The binder covers a mostly helical surface of a saposin B-type domain-containing protein from Cuerna arida, where exposed hydrophobic side chains lie among charged ones. Nothing here has been tested at the bench: the structures and all effects on binding come from computation.

The target sequence is: MASWTFFVGILLIVSAQRWAEADNLVNLSQEILKKLKTLDAEIANGLGDEKCKSGVKTHADWLKKEVDVCLKAKRAEIRSACEQELAKYPAMIDNFVDTLQRGCRGY

The starting binder, a nanobody, is: EVQLVESGGGLVRAGGSLRLSCAASLRLSDSDRHYVGWFRQDPGKEREFVAAINNFFGTTSYPDSVKGRFTISKDNARNAVYLQMNNLKPEDTAVYYCAVAKSVAKLLEGVDYWGQGTQVTVSS

Computed backbone of the complex, before any changes:
Amino acid sequence: MASWTFFVGILLIVSAQRWAEADNLVNLSQEILKKLKTLDAEIANGLGDEKCKSGVKTHADWLKKEVDVCLKAKRAEIRSACEQELAKYPAMIDNFVDTLQRGCRGY
Amino acid sequence: EVQLVESGGGLVRAGGSLRLSCAASLRLSDSDRHYVGWFRQDPGKEREFVAAINNFFGTTSYPDSVKGRFTISKDNARNAVYLQMNNLKPEDTAVYYCAVAKSVAKLLEGVDYWGQGTQVTVSS
């Protein structure tokens, strides 16, 4: 009795994995945009001086612009390059948040 | 106006290496957001993306066909970008172009500047 149910479940899981892989650029972009909203709040409320906060904001704006442009890319090879570039952004944004929370010491 | 000049192409046997250079007539400043990319083209086909580097963050991108064999790098002192090509195969034969754009996504459709190209020929 479990065999049909397992086969249908396996097919659905495989289909979802394929759709998730096809949407990886969108998923990365959504994660990045969410982290950028957190970063904007840290910039507004952060402890760093204005030079540090302005520098972080400039870099955050560059990341956001890249996300916006990459979401419009149509060619598979360009979308793949976008995925490679954007995959590095979550860690970069986490580092920006950490820098601001430390009052920009070592910035 | 930026002019891009590729060099370092030539004839090499399969398994060999070449290093391409892309020199810009103006300094590509670290303070400006832009990407430098390498593309290649067979006659009668569309240009194929080969490598890209973010000028400020230094992040790089490659298609699977060259990943692990090709390395893009930059030298700010020389205002140049390099493509190190190792373990070359006959299918790597093409004219190689460098390009500058504001986004990795625009490296084919919205290129600000293209070079004239340099021929790479890999013999079996």
């Amino acid at each position: 009795m479990a065999s049909w149910t397992f086969f249908v479940g396996i097919l659905l899981i495989v289909s979802a994995q394929r759709w998730a892989e096809a949407d990886n650029l969108v998923n990365l972009s959504q994660e990045i945009l969410k982290k950028l909203k957190t970063l904007d709040a840290e910039i507004a409320n952060g402890l760093g001086d204005e030079k540090c906060k302005s520098g972080v904001k400039t870099h955050a704006d560059w990341l956001k612009k890249e996300v916006d442009v990459c979401l419009k890319a149509k060619r598979a090879e360009i979308r793949s390059a976008c995925e490679q570039e954007l995959a590095k952004y979550p860690a970069m944004i986490d580092n920006f948040v950490d820098t601001l929370q430390r009052g920009c010491r070592g910035y | 106006e930026v002019q891009l000049v590729e060099s370092g192409g030539g004839l090499v046997r399969a398994g060999g290496s070449l290093r391409l250079s892309c020199a810009a007539s103006l300094r590509l400043s670290d303070s400006d957001r832009h990407y430098v990319g390498w593309f290649r083209q067979d006659p009668g086909k569309e240009r194929e993306f080969v490598a890209a580097i973010n000028n400020f963050f230094g992040t790089t991108s490659y298609p699977d066909s060259v990943k692990g064999r090709f390395t893009i790098s930059k030298d700010n002192a020389r205002n140049a970008v390099y493509l190190q090509m190792n373990n070359l195969k006959p299918e790597d034969t093409a004219v190689y172009y460098c390009a500058v754009a504001k986004s990795v996504a625009k490296l084919l459709e919205g290129v600000d500047y293209w070079g004239q190209g340099t021929q790479v020929t890999v013999s079996s």

Residues are numbered sequentially along each chain, not by an antibody scheme. The binder's CDR1 faces target Trp62, Glu66 and Glu85; CDR2 runs from target His59 to Lys88 and Met92; and CDR3 lies over the stretch from target Glu66 to Glu85. Every substitution is in the binder, and each variant is built on the reference, the best design so far.

Problem. Do glycine in place of Phe56, methionine in place of Val104 and lysine in place of Leu108 impair binding?

Solution. Yes, predicted binding is severely impaired. Phe56 rests on target His59 and Trp62, Val104 on target Ala81, Cys82 and Glu85, and Leu108 on target Arg75, Glu77 and Ile78. The variant has no reliable docked position, perhaps because three hydrophobic contacts are disturbed at once.

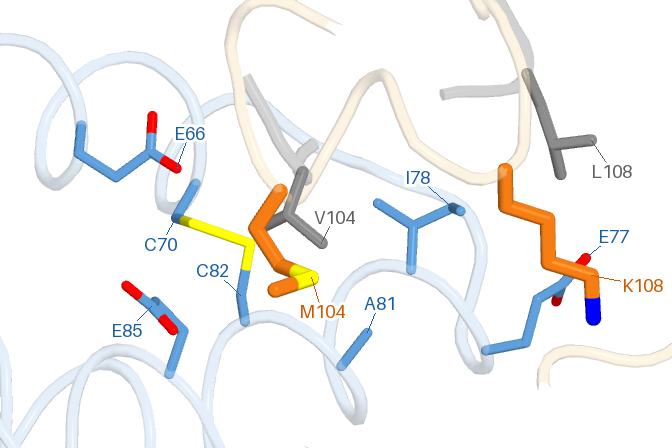
Methionine 104 and lysine 108 near target Ile78, Ala81 and Cys82, with old side chains gray, new ones orange and target residues blue. Each close-up shows one of several predicted models, with close polar atoms joined by dashes; the text goes by what most predictions agree on, which may be fewer bonds.

Problem. Do leucine in place of Phe57, aspartate in place of Thr59 and tyrosine in place of Ser103 improve binding?

Solution. No, they are predicted to make it much worse. In the reference, Phe57 covers target His59, Trp62, Leu63 and Met92, while Thr59 and Ser103 hydrogen-bond to target Glu85 and Glu66, respectively. No dependable complex emerges. Aspartate beside a glutamate could be repulsive, though its share is unknown.

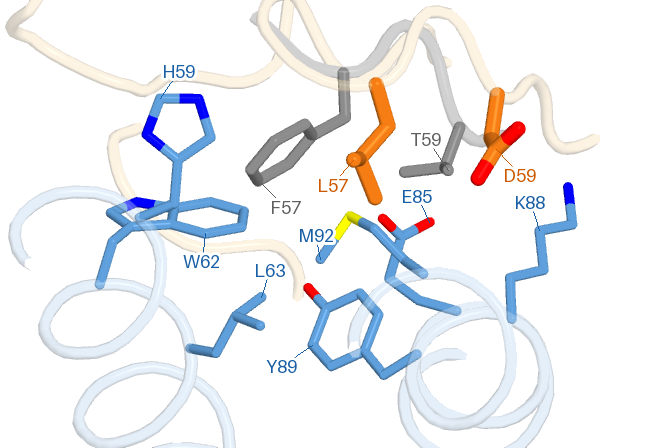
Leucine 57 and aspartate 59 near target Trp62, Met92 and Glu85.

Problem. Should we prioritize serine in place of Asp30, phenylalanine in place of Tyr35 and isoleucine in place of Val104?

Solution. Yes, predicted binding rises greatly, and this variant becomes the reference. Phe35 gives up tyrosine's hydrogen bonds to target Glu66 and Glu85 but still lies against both. Ile104 keeps the backbone hydrogen bond to target Glu66 and the packing on target Ala81 and Cys82. Position 30 makes no lasting contact either way. Contacts are mostly lost, including the salt bridge from binder Glu46 to target Arg75, so they do not explain the gain.

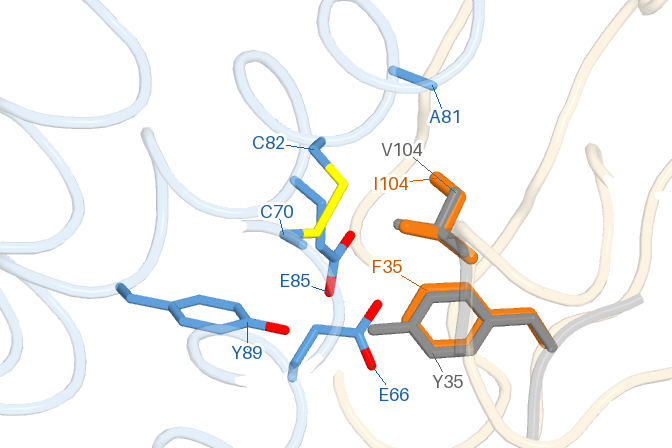
Phenylalanine 35 and isoleucine 104 near target Glu66, Cys82 and Glu85.

Problem. Do methionine in place of Phe56, isoleucine in place of Phe57 and proline in place of Leu108 impair binding?

Solution. Yes, binding is expected to weaken. The two rings cover target His59, Trp62, Leu63 and Met92; their replacements only graze His59 and touch Met92. Pro108 meets target Arg75 but loses leucine's backbone hydrogen bond to it and the packing on target Glu77 and Ile78. Gains at binder Ser103 and Ala105 apparently cannot compensate.

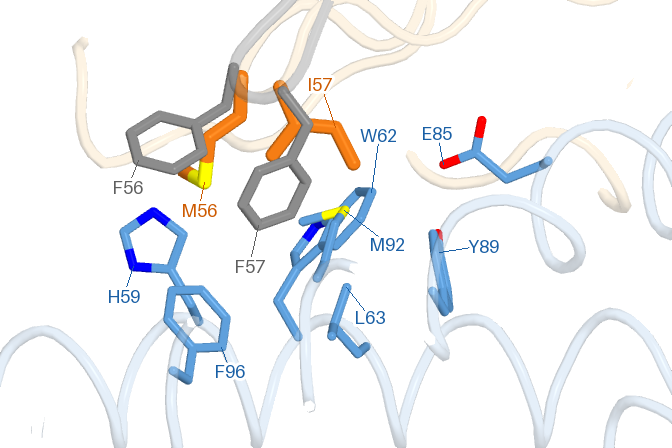
Methionine 56 and isoleucine 57 near target His59, Trp62 and Met92.

Problem. Do isoleucine in place of Ser31, glutamate in place of Phe56 and glutamate in place of Ser61 improve binding?

Solution. No, the prediction is far worse, with no convincing placement on the target. Ser31 only brushes target Trp62, but Phe56 lies on it, and Ser61 sits against target Gln84. Two added negative charges plausibly suit this glutamate-rich face poorly.

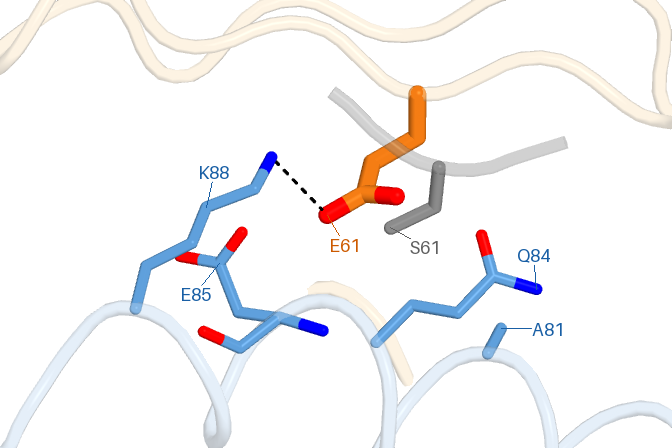
Glutamate 61 near target Ala81, Gln84 and Glu85.

Problem. Should we prioritize tyrosine in place of Ser61?

Solution. No, deprioritize it; predicted binding falls sharply. Serine touches target Gln84, whereas tyrosine also reaches target Ala81 and hydrogen-bonds to target Glu85. Yet binder Tyr62 loses its backbone hydrogen bond to target Gln84, and binder Phe57 leaves target Trp62. The bulky ring seems to buy its own contacts by displacing its neighbours.

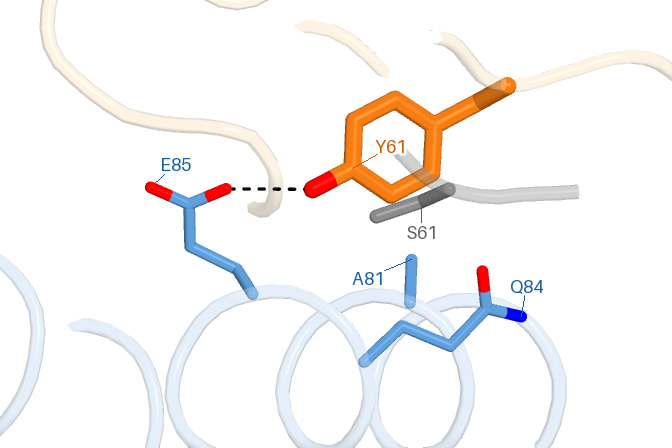
Tyrosine 61 near target Ala81, Gln84 and Glu85.

Problem. Does tyrosine in place of Leu108 impair binding?

Solution. No; modelled binding is left about the same, and the reference stands. Tyrosine keeps the packing on target Ile78, touches target Arg75, and trades a backbone hydrogen bond to Arg75 for a hydrogen bond to target Glu77. Binder Glu46 regains its salt bridge without net benefit. This site evidently has room for a ring.

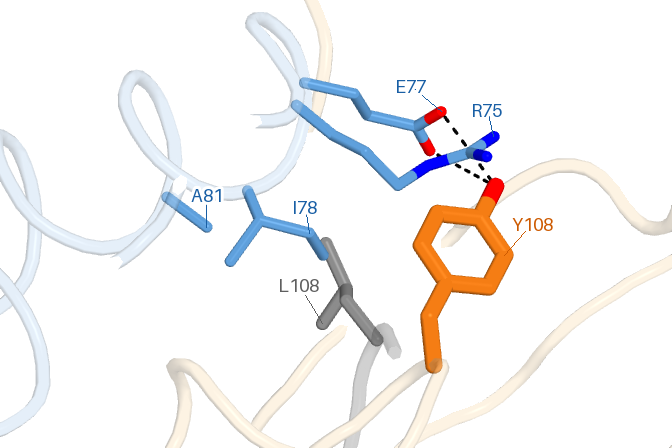
Tyrosine 108 near target Arg75, Glu77 and Ile78.

Problem. Do glutamate in place of Ser31, asparagine in place of Arg33 and leucine in place of Phe35 improve binding?

Solution. No, computed binding is much worse. Asn33 still touches target Trp62 and hydrogen-bonds to target His59, but cannot replace arginine's salt bridge with target Glu66. Leu35 shifts from target Glu66 and Glu85 to Trp62, and Glu31 hardly engages. Binder Asn54 also loses its hydrogen bond to target Glu85, so both glutamates lose partners, a likely cost.

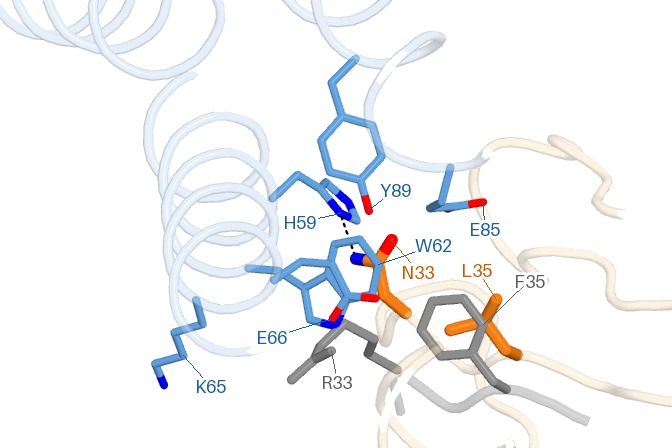
Asparagine 33 and leucine 35 near target Trp62, Glu66 and Glu85.

Problem. Should we prioritize aspartate in place of Ser31, proline in place of Arg33 and serine in place of Lys106?

Solution. No, binding is predicted to fall. Positions 31 and 106 make little or no contact before or after. Pro33 stays on target Trp62, but the salt bridge to target Glu66 disappears, as does the bond from binder Asn54 to target Glu85. All three substitutions make the binder more negative, which may matter beside these glutamates.

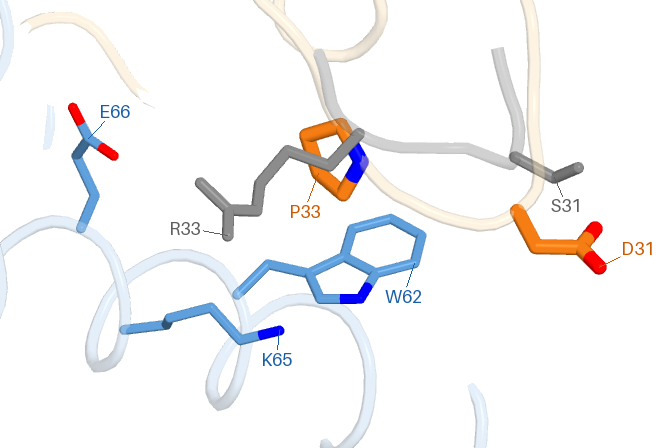
Proline 33 and aspartate 31 near target Trp62 and Glu66.

Problem. Do asparagine in place of Arg33, alanine in place of Phe56 and glutamate in place of Ala105 impair binding?

Solution. Yes, heavily, and the predicted complex is too uncertain to read. The substitutions remove the charged partner of target Glu66 and a ring on target His59 and Trp62. They also put an acid where alanine skims target Glu66, Val69, Ile78 and Cys82. Any of these could contribute.

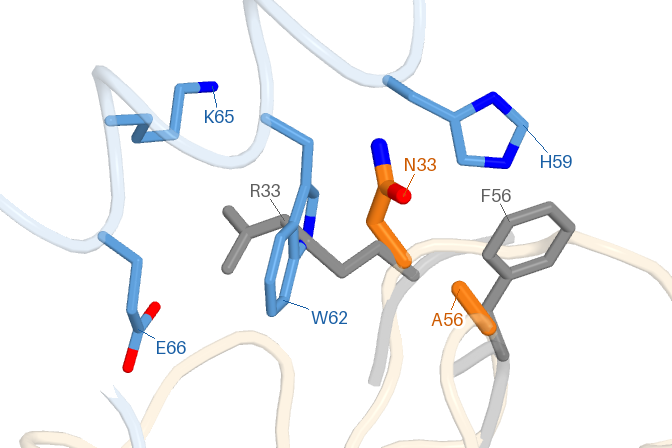
Asparagine 33 and alanine 56 near target His59, Trp62 and Glu66.

Problem. Does isoleucine in place of Phe35 improve binding?

Solution. No, it makes predicted binding far worse. Phenylalanine spans target Glu66 and Glu85, while isoleucine holds no stable contact. Binder Phe57 also slips off target Trp62, although CDR3 gains some packing. This lone substitution suggests that hydrophobicity is not enough at position 35, which needs the reach and flat shape of a ring.

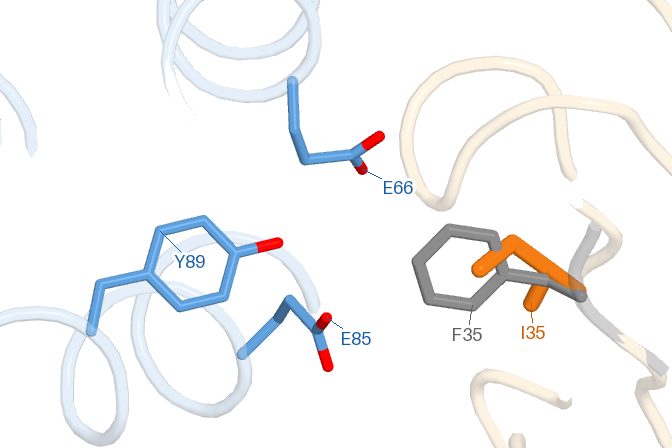
Isoleucine 35 near target Glu66, Glu85 and Tyr89.

Problem. Should we prioritize phenylalanine in place of Leu108?

Solution. Yes, predicted binding rises, and this variant becomes the reference. The backbone hydrogen bond to target Arg75 goes, but the ring keeps leucine's contacts with target Glu77 and Ile78 and extends to target Ala81. Fuller coverage of this small hydrophobic patch is a plausible reason.

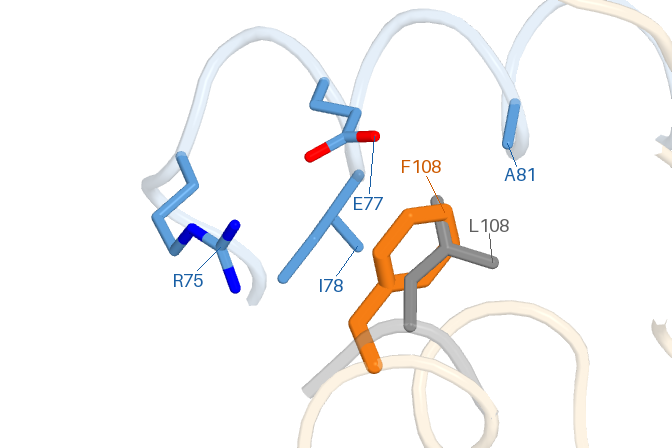
Phenylalanine 108 near target Glu77, Ile78 and Ala81.

Problem. Do glycine in place of Ala105, leucine in place of Phe108 and tyrosine in place of Glu109 impair binding?

Solution. No; expected binding barely changes, and the reference stays. Leu108 withdraws from target Glu77, Ile78 and Ala81 to target Arg75. Position 109 likewise leaves target Ile78, with tyrosine hydrogen-bonding to Arg75, and Gly105 touches as lightly as alanine. New bonds around target Arg75, including the salt bridge from binder Glu46, may offset the lost packing.

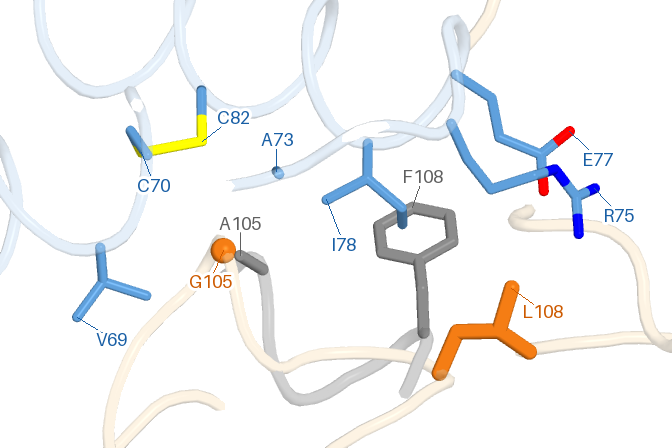
Leucine 108 and glycine 105 near target Val69, Arg75 and Ile78.

Problem. Do valine in place of Phe56, tyrosine in place of Phe57 and proline in place of Val111 improve binding?

Solution. Yes, the prediction improves, giving a new reference. Val56 keeps only the contact with target Trp62. Tyr57 leaves Trp62 but still covers target His59, Leu63 and Met92, and adds a hydrogen bond to His59. Binder Arg33 gains a hydrogen bond to the target Trp62 backbone and renews its salt bridge with target Glu66. Position 111 stays off the interface. The added polar bonds may help, but no substitution can be credited alone.

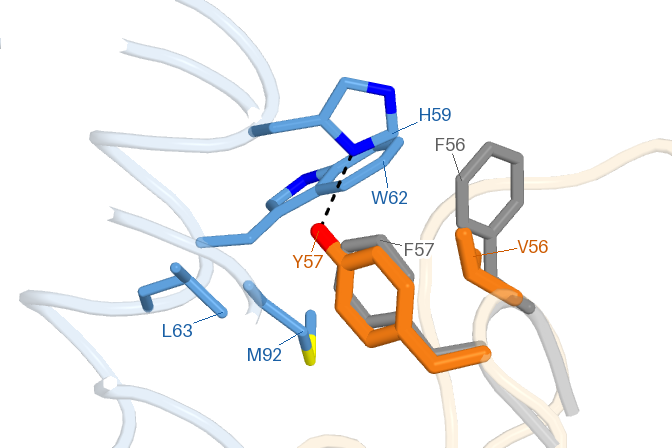
Valine 56 and tyrosine 57 near target His59, Trp62, Leu63 and Met92.

Problem. Should we prioritize asparagine in place of Thr59, serine in place of Ile104 and tyrosine in place of Phe108?

Solution. No, modelled binding drops steeply. Asn59 keeps threonine's contacts and adds a hydrogen bond to the target Glu85 backbone, and Ser104 adds one to target Glu66. However, serine abandons target Ala81, Cys82 and Glu85, Tyr108 retains only target Ile78, and binder Val56 and Tyr57 lose packing too. The extra hydrogen bonds appear a poor exchange for that buried surface.

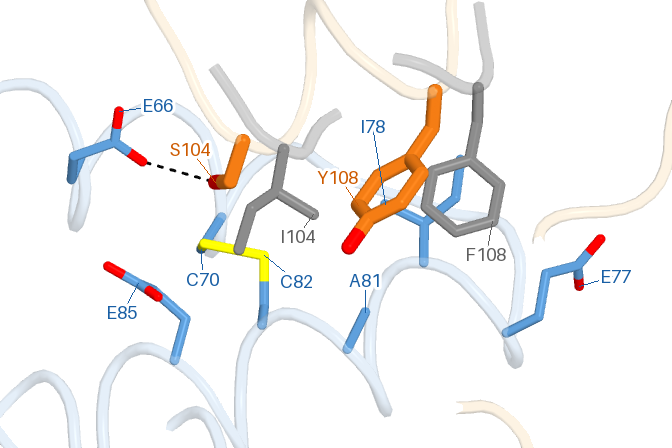
Serine 104 and tyrosine 108 near target Glu66, Ile78, Ala81 and Cys82.

Problem. Does leucine in place of Phe108 impair binding?

Solution. No; predicted binding is essentially intact, and the reference keeps Phe108. Leucine now reaches the same target residues, Glu77, Ile78 and Ala81, although binder Ile104 loses touch with target Glu85. Phenylalanine's earlier advantage therefore seems to depend on the rest of the binder.

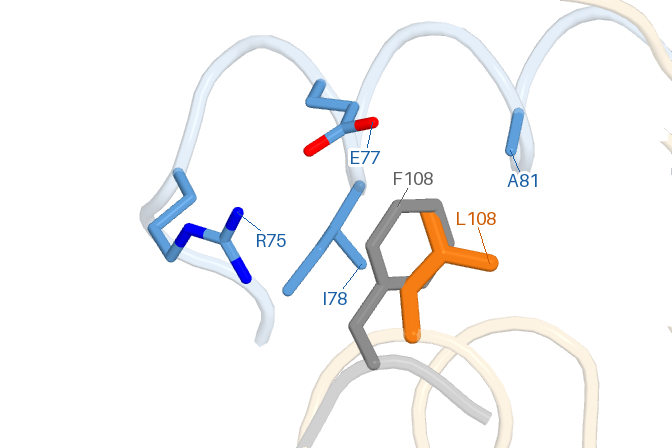
Leucine 108 near target Glu77, Ile78 and Ala81.

Problem. Do isoleucine in place of Asn54, proline in place of Lys102 and glycine in place of Ile104 improve binding?

Solution. No, the computed result is far worse and yields no trustworthy arrangement. Isoleucine cannot make asparagine's hydrogen bond to target Glu85, and glycine has no side chain to cover target Ala81 and Cys82. Lys102 scarcely meets target Glu66, but proline might reshape CDR3.

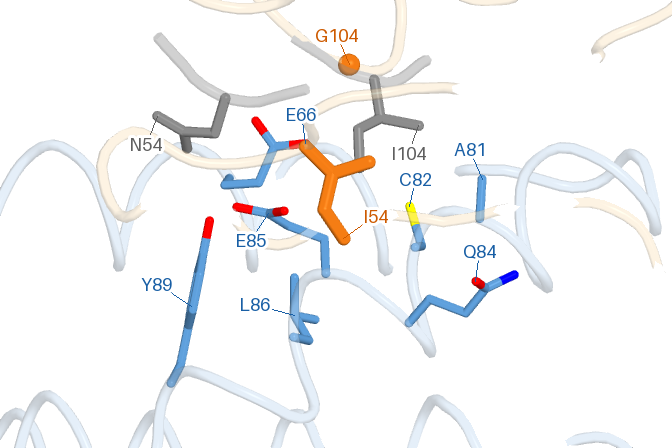
Glycine 104 and isoleucine 54, laid onto the earlier design's pose, near target Ala81, Cys82 and Glu85.

Problem. Should we prioritize alanine in place of Asp32, threonine in place of Phe35 and aspartate in place of Tyr57?

Solution. No, expected binding falls a long way, and the docking is unresolved. Asp32 only grazes target Trp62. The likelier causes are losing the ring over target Glu66 and Glu85 and putting a charge where tyrosine covers target Leu63 and Met92.

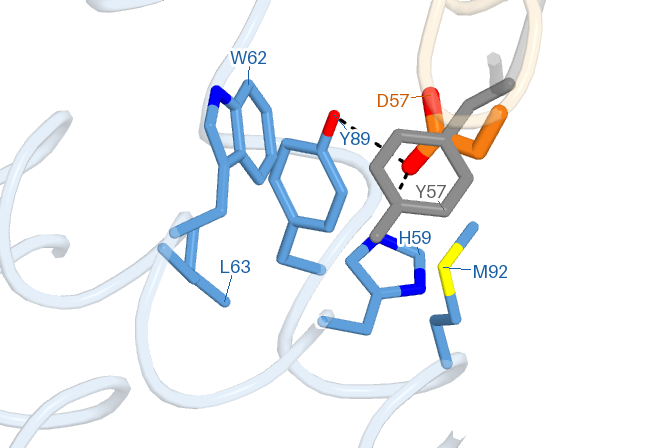
Aspartate 57 near target His59, Leu63 and Met92.

Problem. Do lysine in place of Asn54, tyrosine in place of Ser103 and arginine in place of Phe108 impair binding?

Solution. Yes, predicted binding suffers greatly, and no credible complex results. In the reference, Asn54 bonds to target Glu85, Ser103 fits against target Val69, and Phe108 covers target Glu77, Ile78 and Ala81. Positive charge near glutamates is evidently not sufficient, and these longer side chains may not fit.

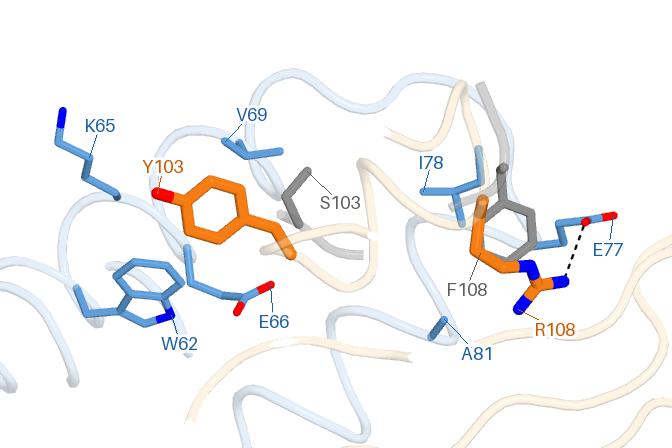
Arginine 108 and tyrosine 103 near target Val69, Glu77 and Ile78.

The best design overall carries Ser30, Phe35, Val56, Tyr57, Ile104, Phe108 and Pro111. It is predicted to bind far better than the start, with a confidently modelled interface.

Its sequence is: EVQLVESGGGLVRAGGSLRLSCAASLRLSSSDRHFVGWFRQDPGKEREFVAAINNVYGTTSYPDSVKGRFTISKDNARNAVYLQMNNLKPEDTAVYYCAVAKSIAKLFEGPDYWGQGTQVTVSS

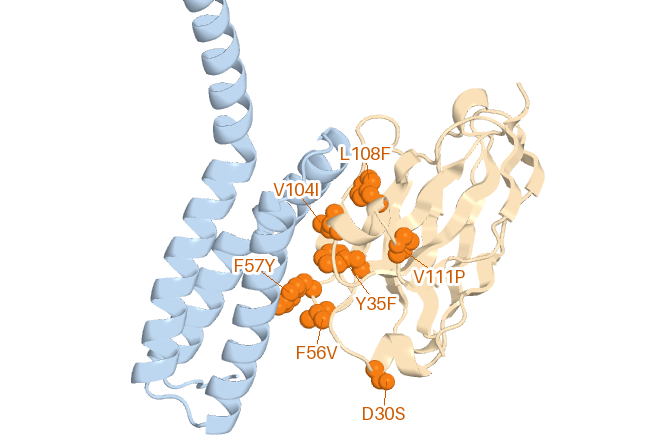
The whole final complex, with the target pale blue, the binder pale orange and the side chains that differ from the start as orange spheres.

What does this target want from a binder? The predictions favor an aromatic ring at binder position 35 across target Glu66 and Glu85, and another at 57 over target His59, Leu63 and Met92. They favor hydrophobic side chains at 56 against target Trp62, at 104 against target Ala81 and Cys82, and at 108 against target Ile78, where phenylalanine and leucine both serve. The favored designs also keep Arg33 for target Glu66, Asn54 and Thr59 for target Glu85, and a small serine at 61 beside target Gln84.

The clearest things to avoid, each seen in isolation, are isoleucine at 35 and a bulky tyrosine at 61. Combined substitutions also argue, less directly, against charges at 56, 57 or 108, against tyrosine at 103, and against shrinking 104. In these predictions, extra hydrogen bonds do not rescue a variant that gives up its fit across the surface.